A protein surface crowded with charges poses a hard problem: its polar groups are comfortable in water, and a binder must compensate for any it buries. This site on a PTS EIIB type-4 domain-containing protein from the Terrabacteria group mixed lysines and acidic residues with a few nonpolar side chains, spread over helices and loops.

Target sequence: MIIQIRVDDRLIHGQIAVVWSKHFATNHLVVANDQAAKNEVQQMTLKMATPNGVKVLIRSVDDAIKVFNNPKSETVKMFVLTNSIQDALKIATNCKVESINVANVGRFEAASEKKQLNADVGCTPKELEALKEIAKLDMETIHWVIPTNPKISVKKLLENN

Starting nanobody: QVQLQESGGGLVQPGGSLRLSCAASGFTISEYPMTWVRQAPGEGREWVSSIGISSGWTYYADSVKGRFTIARDNVKNTLYLLMDSLKSDDTAVYYCARKPFSPRGEFSWGQGTQVTVSS

The two are predicted to dock like this:
Amino acid sequence: MIIQIRVDDRLIHGQIAVVWSKHFATNHLVVANDQAAKNEVQQMTLKMATPNGVKVLIRSVDDAIKVFNNPKSETVKMFVLTNSIQDALKIATNCKVESINVANVGRFEAASEKKQLNADVGCTPKELEALKEIAKLDMETIHWVIPTNPKISVKKLLENN
Amino acid sequence: QVQLQESGGGLVQPGGSLRLSCAASGFTISEYPMTWVRQAPGEGREWVSSIGISSGWTYYADSVKGRFTIARDNVKNTLYLLMDSLKSDDTAVYYCARKPFSPRGEFSWGQGTQVTVSS
């Protein structure tokens, strides 16, 4: 069961893995990212950022979808990390997902046109199109950086811009 | 009373084409993500293709990318899978499905349509 897909342009960083694994009471993290799945140095960095007692699976998006749709995964609480709004939409279209959290996007230099929706979320035209599609899904779609911050719906985030 | 009815399967030679249809009733097809899966004899179900609420967001398994096209006709409330360049490995029962809204929900499945590609 996918408790949440978090979109974060740094995937696992700082205390994100600790904070959210405790918040959801899960020890199963999945990084769904095609570049990380091919990059052994990045995989090592992501595993080092993960607290002891937490299992990290790093897979391409398509391989992660296969894991999520395996019947053996239905009883496992999983926290999923991706750095792409489009990849979050792909997972949510193809898998059962309880929540999508668009937390941090575009904080690092994208070269193209970006619309800054707030301090933490900047979108290219294609990313904005994907975000609007996420907002149409009949599930929880939020912007929530850390548990002590305000939880904002993606619909409200879009309306304010 | 959600119902999904697949049709358009059959026997075809390698390199041939088929169009599968999935007629939906009891819900509006444009309001849900929709999926095609297939099951070959003695195998588990394999994801083939999905379409989001917008027709511009389509997804394909690597094994069918470039050969298959998913499409939706909102007027007819019907999902399609256009299959070109068929191979013997494409032989399977093809099912359409509506994605549930929550992890506790279940996919709504059709009865399936047989596609046989003779080599």

All structures and binding outcomes here were computed rather than measured. Numbering is sequential along each chain, with no antibody scheme applied.

At the start, the nanobody's second binding loop, CDR2, lay mainly against target helices, while CDR3 met the loops around target Lys96 and Asp138. Each candidate was made from the best design so far and compared with it.

## Candidate 1: W57E

What W57E did was sharply reduce predicted binding. Binder Trp57, in CDR2, had rested against target Gln86, Leu89, Lys126, Glu129, Ala130 and Glu133. The mutant had no reliable bound structure, plausibly because it traded a broad ring for a negative charge beside two glutamates. The starting design stayed.

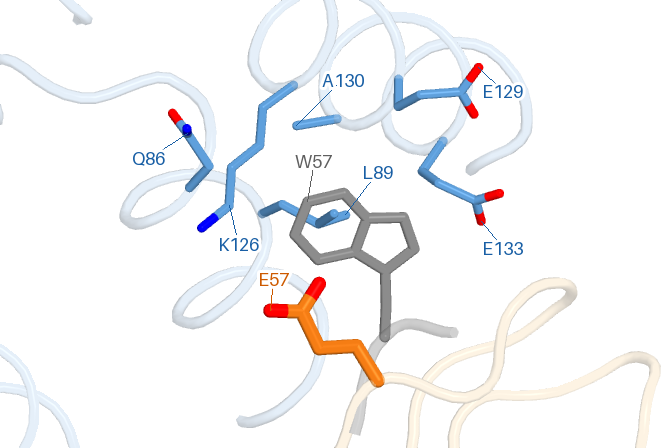
W57E is shown with the old side chain gray, the new one orange, and target residues including Leu89, Glu129 and Glu133 blue. Dashes in these pictures mark polar contacts in a single prediction; only those that persist from model to model count as bonds in the text.

## Candidate 2: G52N and Y59R

Together, G52N and Y59R were highly unfavorable for predicted binding and were dropped. In CDR2, Gly52 had grazed target Thr93 and Glu133, and Tyr59 had leaned on target Lys90 and Thr93. The mutant could not be placed confidently. Asparagine may have lacked room, or arginine may have repelled Lys90.

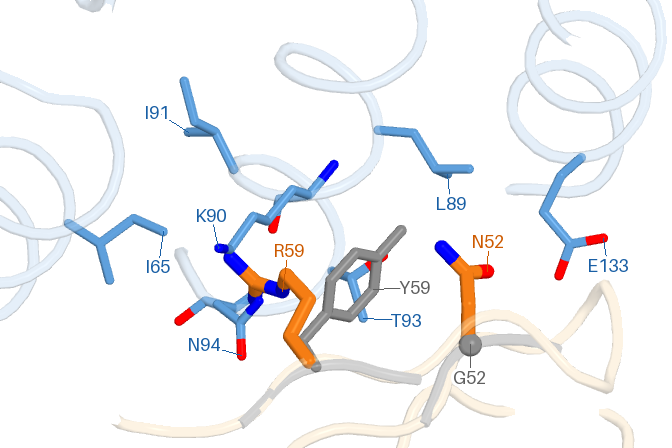
G52N and Y59R are overlaid on the earlier pose, near target Lys90, Thr93 and Glu133.

## Candidate 3: W57Y and Y59D

After W57Y and Y59D, modelled binding moved steeply downward, and neither was kept. No trustworthy complex emerged. A smaller ring over target Leu89 and Ala130, or the loss of the ring against target Lys90 and Thr93, could have been responsible.

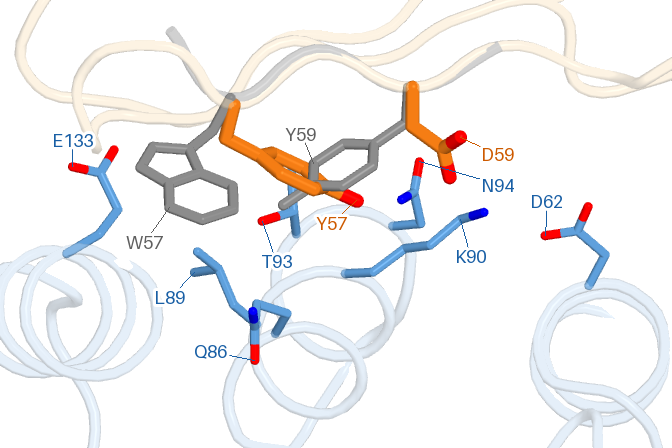
W57Y and Y59D are overlaid on the earlier pose, near target Leu89, Lys90 and Thr93.

## Candidate 4: G52Y and P103D

Checked in silico, G52Y with P103D looked like a major downgrade, lacking any convincing pose, and was discarded. Pro103 in CDR3 had touched target Met1, Val97 and Glu98, with a backbone hydrogen bond to Lys96. Aspartate may have repelled Glu98, while tyrosine may have overfilled the space at binder position 52.

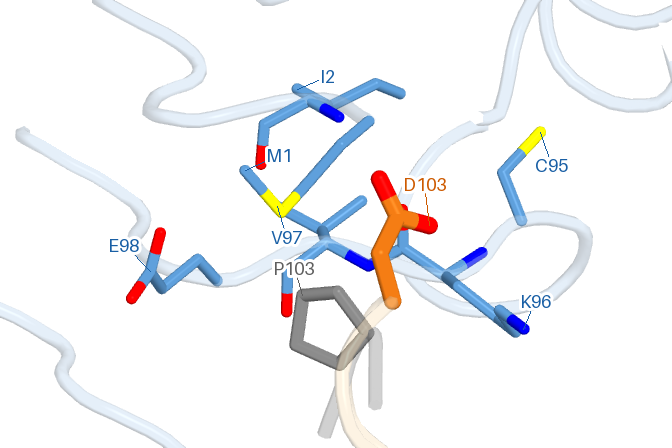
P103D is overlaid on the earlier pose, near target Met1, Lys96, Val97 and Glu98.

## Candidate 5: S54K

S54K greatly weakened predicted binding, so the starting design remained the best so far. The backbone of CDR2's Ser54 had hydrogen-bonded to target Glu133. Lysine might seem a natural partner for that acid, yet no dependable complex resulted. Its length, or repulsion from nearby target Lys136, may have outweighed any attraction.

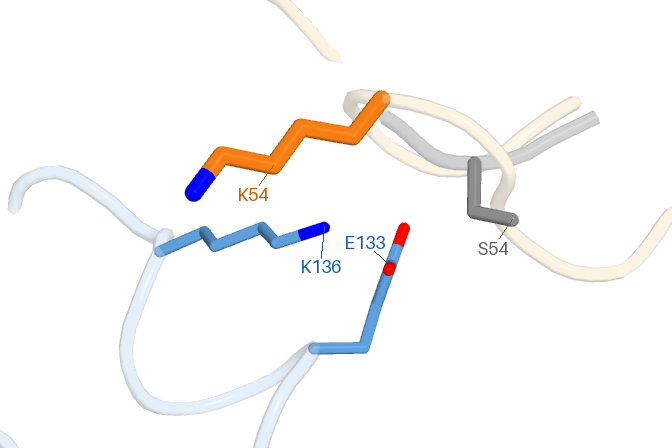
S54K is overlaid on the earlier pose, beside target Glu133 and Lys136.

## Candidate 6: I53L and P103A

The effect of I53L with P103A was to boost predicted binding, and both were carried forward. In CDR2, Leu53 kept isoleucine's backbone hydrogen bond to target Glu133 and its packing against Lys136 and Leu137. Binder Ala103 nestled against target Lys96, Val97 and Glu98, giving up proline's Met1 contact and backbone bond to Lys96. These contacts did not explain the gain, and neither mutation could be credited alone.

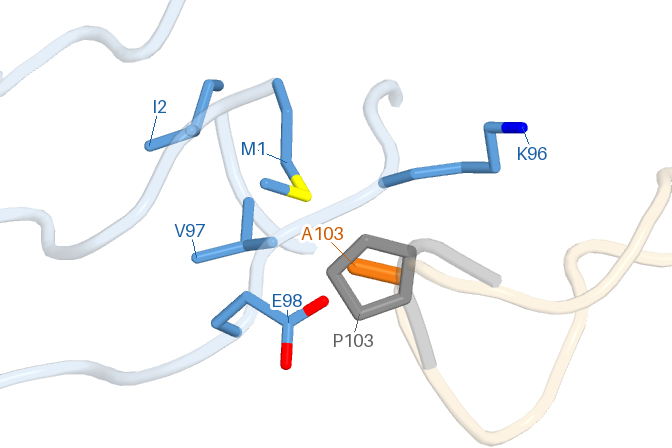
P103A is shown with target Met1, Lys96, Val97 and Glu98.

## Candidate 7: W57F

W57F was unfavorable for computed binding and was set aside. Phenylalanine still covered target Leu89, Glu129, Ala130 and Glu133, but no longer reached Gln86, and binder Ser54 lost a hydrogen bond to Glu133. The smaller ring apparently did only part of tryptophan's job, which may have included steadying the loop.

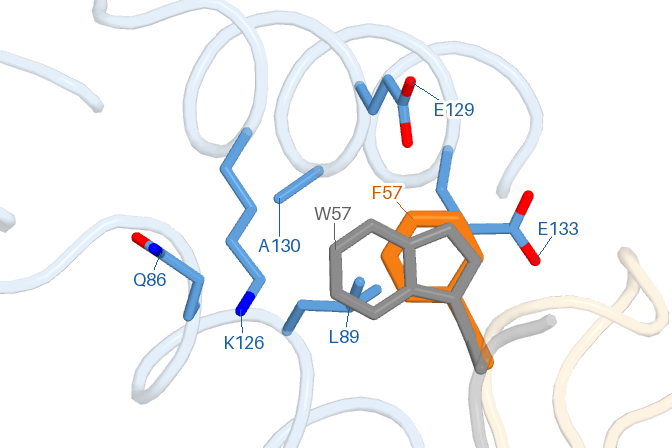
W57F is shown with target Gln86, Leu89, Glu129, Ala130 and Glu133.

## Candidate 8: Y59F and G105T

With Y59F and G105T, predicted binding fell below that of the best design so far, which was retained. Binder Phe59 still met target Lys90 and Thr93 and added Leu89. In CDR3, Thr105 only brushed target Lys96, where glycine had made a backbone hydrogen bond. Losing that bond was a plausible cost, though tyrosine's missing hydroxyl could also have mattered.

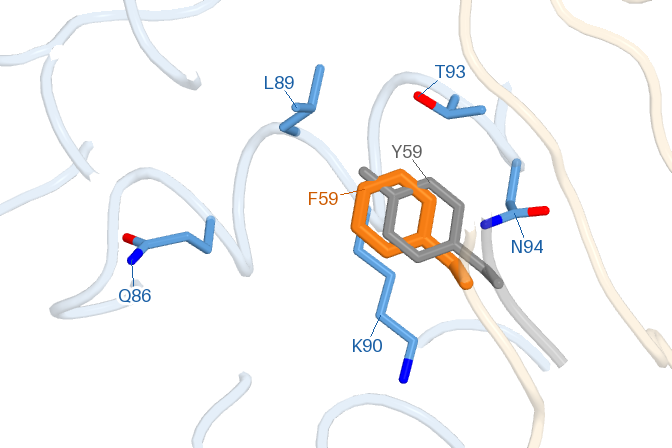
Y59F is shown with target Leu89, Lys90 and Thr93.

## Candidate 9: G52S and A103E

In the calculation, G52S with A103E looked like a severe downgrade, with no credible bound arrangement, and was rejected. Even serine may have crowded target Thr93 and Glu133. Alternatively, glutamate may have been repelled by target Glu98, against which alanine had packed.

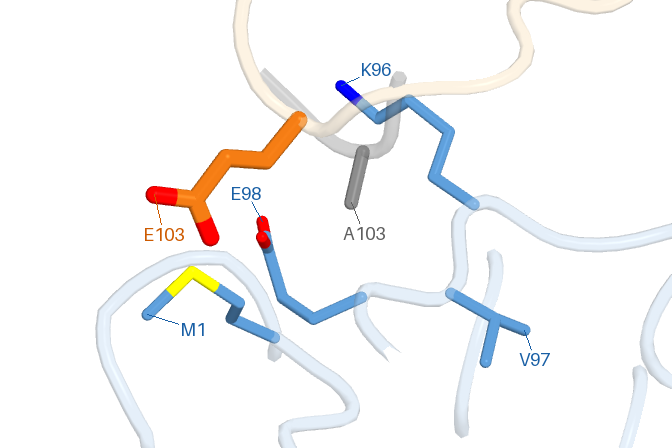
A103E is overlaid on the earlier pose, near target Met1, Lys96, Val97 and Glu98.

## Candidate 10: G52D and K99I

G52D with K99I drastically weakened modelled binding, left the pose uncertain and was not kept. Lys99 in CDR3 had hydrogen-bonded to the backbone of target Ala92 and lain along Ala92, Thr93 and Cys95. An isoleucine side chain could not donate that bond, and aspartate at binder position 52 would have brought a like charge toward target Glu133. Either could have contributed.

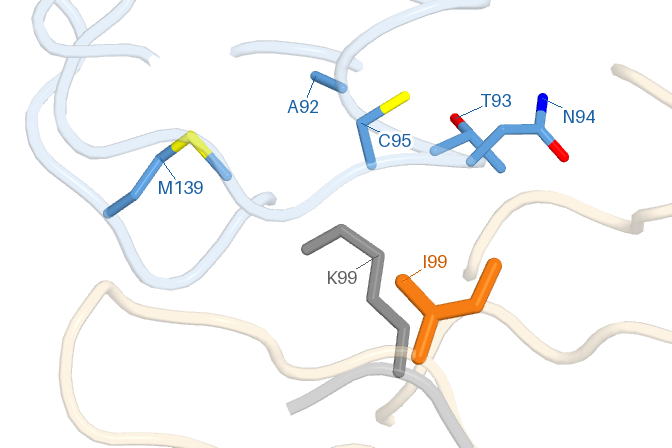
K99I is overlaid on the earlier pose, near target Ala92, Thr93 and Cys95.

## Candidate 11: G105K

What G105K did was improve predicted binding, and it joined the best design so far. Lysine preserved glycine's backbone hydrogen bond to target Lys96, which threonine had lost, and neighbouring binder Glu106 gained a salt bridge to Lys96. The benefit therefore seemed indirect, perhaps arising from a shift in the loop.

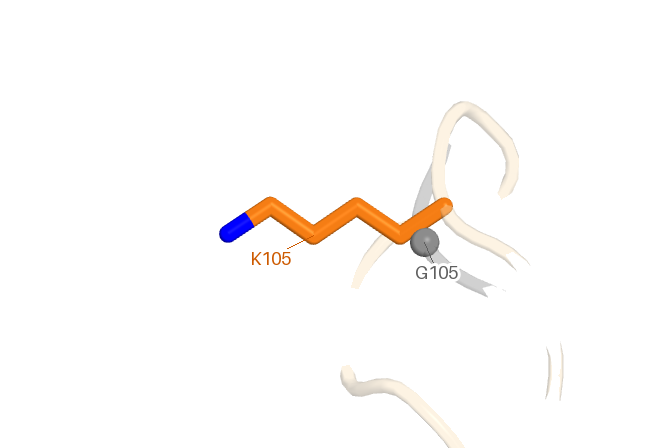
G105K is shown, with no target residue close enough to be drawn.

## Candidate 12: W57I

W57I was strongly unfavorable for predicted binding, so tryptophan stayed. Its ring had spanned target Leu89, Glu129, Ala130 and Glu133, whereas isoleucine yielded no reliable complex. Being hydrophobic was apparently not enough: the milder loss with phenylalanine suggested that a broad, flat face mattered.

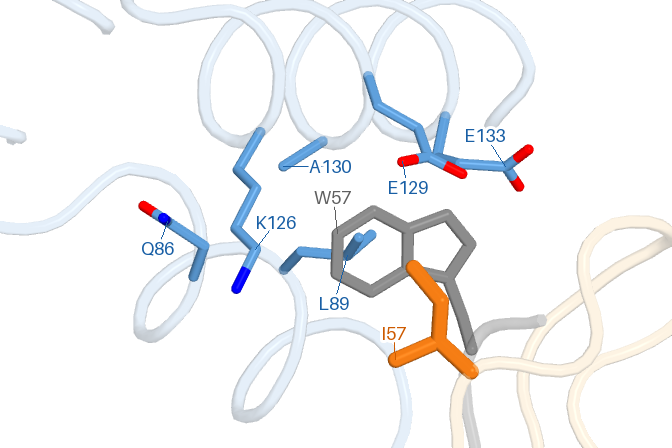
W57I is shown with target Leu89, Glu129, Ala130 and Glu133.

## Candidate 13: F101K

Per the model, binding after F101K moved upward, and the mutation was adopted. Phe101 in CDR3 had contacted target Leu137 and Asp138. Lysine gave up Leu137 but stayed against Asp138 and formed a salt bridge with it, while binder Ala103 picked up packing against target Val97. A positive charge probably suited this acidic spot better than a nonpolar ring.

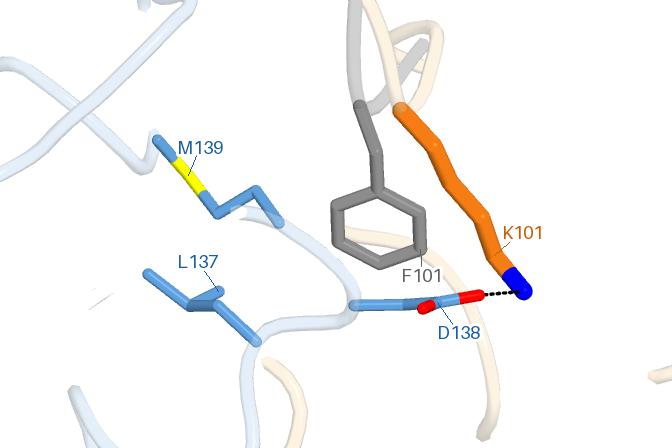
F101K is shown with target Leu137, Asp138 and Met139.

## Candidate 14: A103Y

Checked computationally, A103Y looked like a wash, and alanine was retained. Tyrosine hydrogen-bonded to the backbone of target Met1 and still touched Met1, Lys96 and Glu98, but not Val97. The position's own backbone bond switched from target Glu98 to Lys96, and binder Lys101 lost its salt bridge to target Asp138. Gains and losses seemed roughly to cancel.

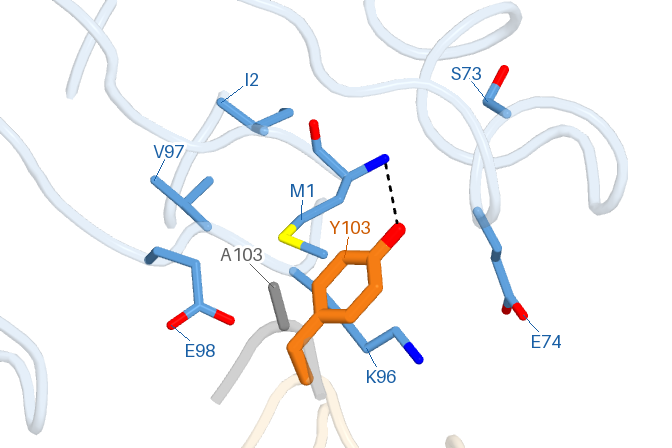
A103Y is shown with target Met1, Lys96, Val97 and Glu98.

## Candidate 15: Y59M

Y59M weakened predicted binding by a wide margin and was discarded. Methionine touched target Lys90 and Thr93 as tyrosine had, but contacts vanished elsewhere: binder Leu53 left target Leu137, binder Ala103 left target Lys96, and binder Lys101 lost its bridge to target Asp138. The rigid ring may have helped seat the whole nanobody.

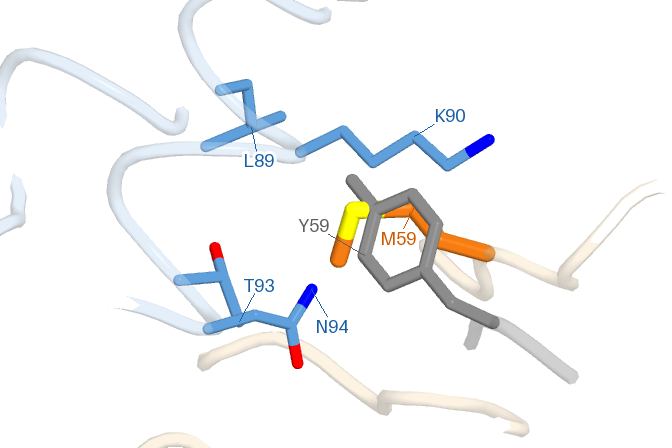
Y59M is shown with target Leu89, Lys90, Thr93 and Asn94.

## What the predictions favored

The best design overall was candidate 13, which carried I53L, F101K, P103A and G105K and was predicted to bind far better than the start.

Final sequence: QVQLQESGGGLVQPGGSLRLSCAASGFTISEYPMTWVRQAPGEGREWVSSIGLSSGWTYYADSVKGRFTIARDNVKNTLYLLMDSLKSDDTAVYYCARKPKSARKEFSWGQGTQVTVSS

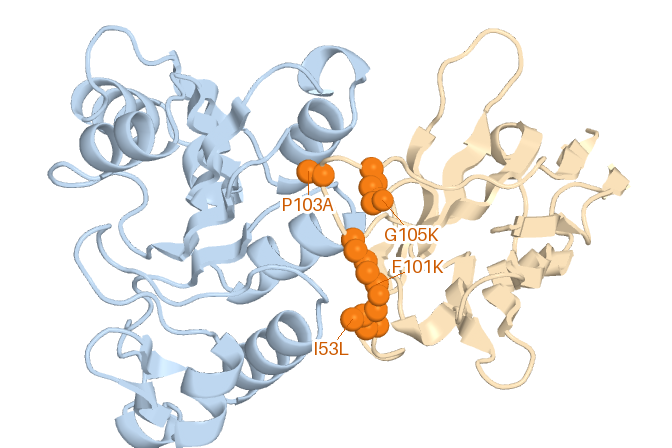
The whole final complex is shown with the target pale blue, the binder pale orange and the side chains that differ from the start as orange spheres.

Against the target's helices, the predictions favored aromatic rings: tryptophan at binder position 57, which outperformed every replacement tried, and tyrosine at 59. Hydrogen bonds flanked them, from binder Trp47 and Ser50 to target Asn94, binder Leu53 and Ser54 to target Glu133, and binder Lys99 to target Ala92.

Against the loops, they favored complementary charges, with binder Lys101 facing target Asp138 and binder Glu106 facing target Lys96. Lysine suited binder position 105, where it kept the backbone bond, and position 103 accepted uncharged alanine or tyrosine.

The predictions argued against nonaromatic residues at binder positions 57 and 59 and lysine at 54. They also cautioned against replacing binder Gly52 or Lys99, or placing an acid at 103 or threonine at 105, though less firmly, since those mutations were only tried in pairs.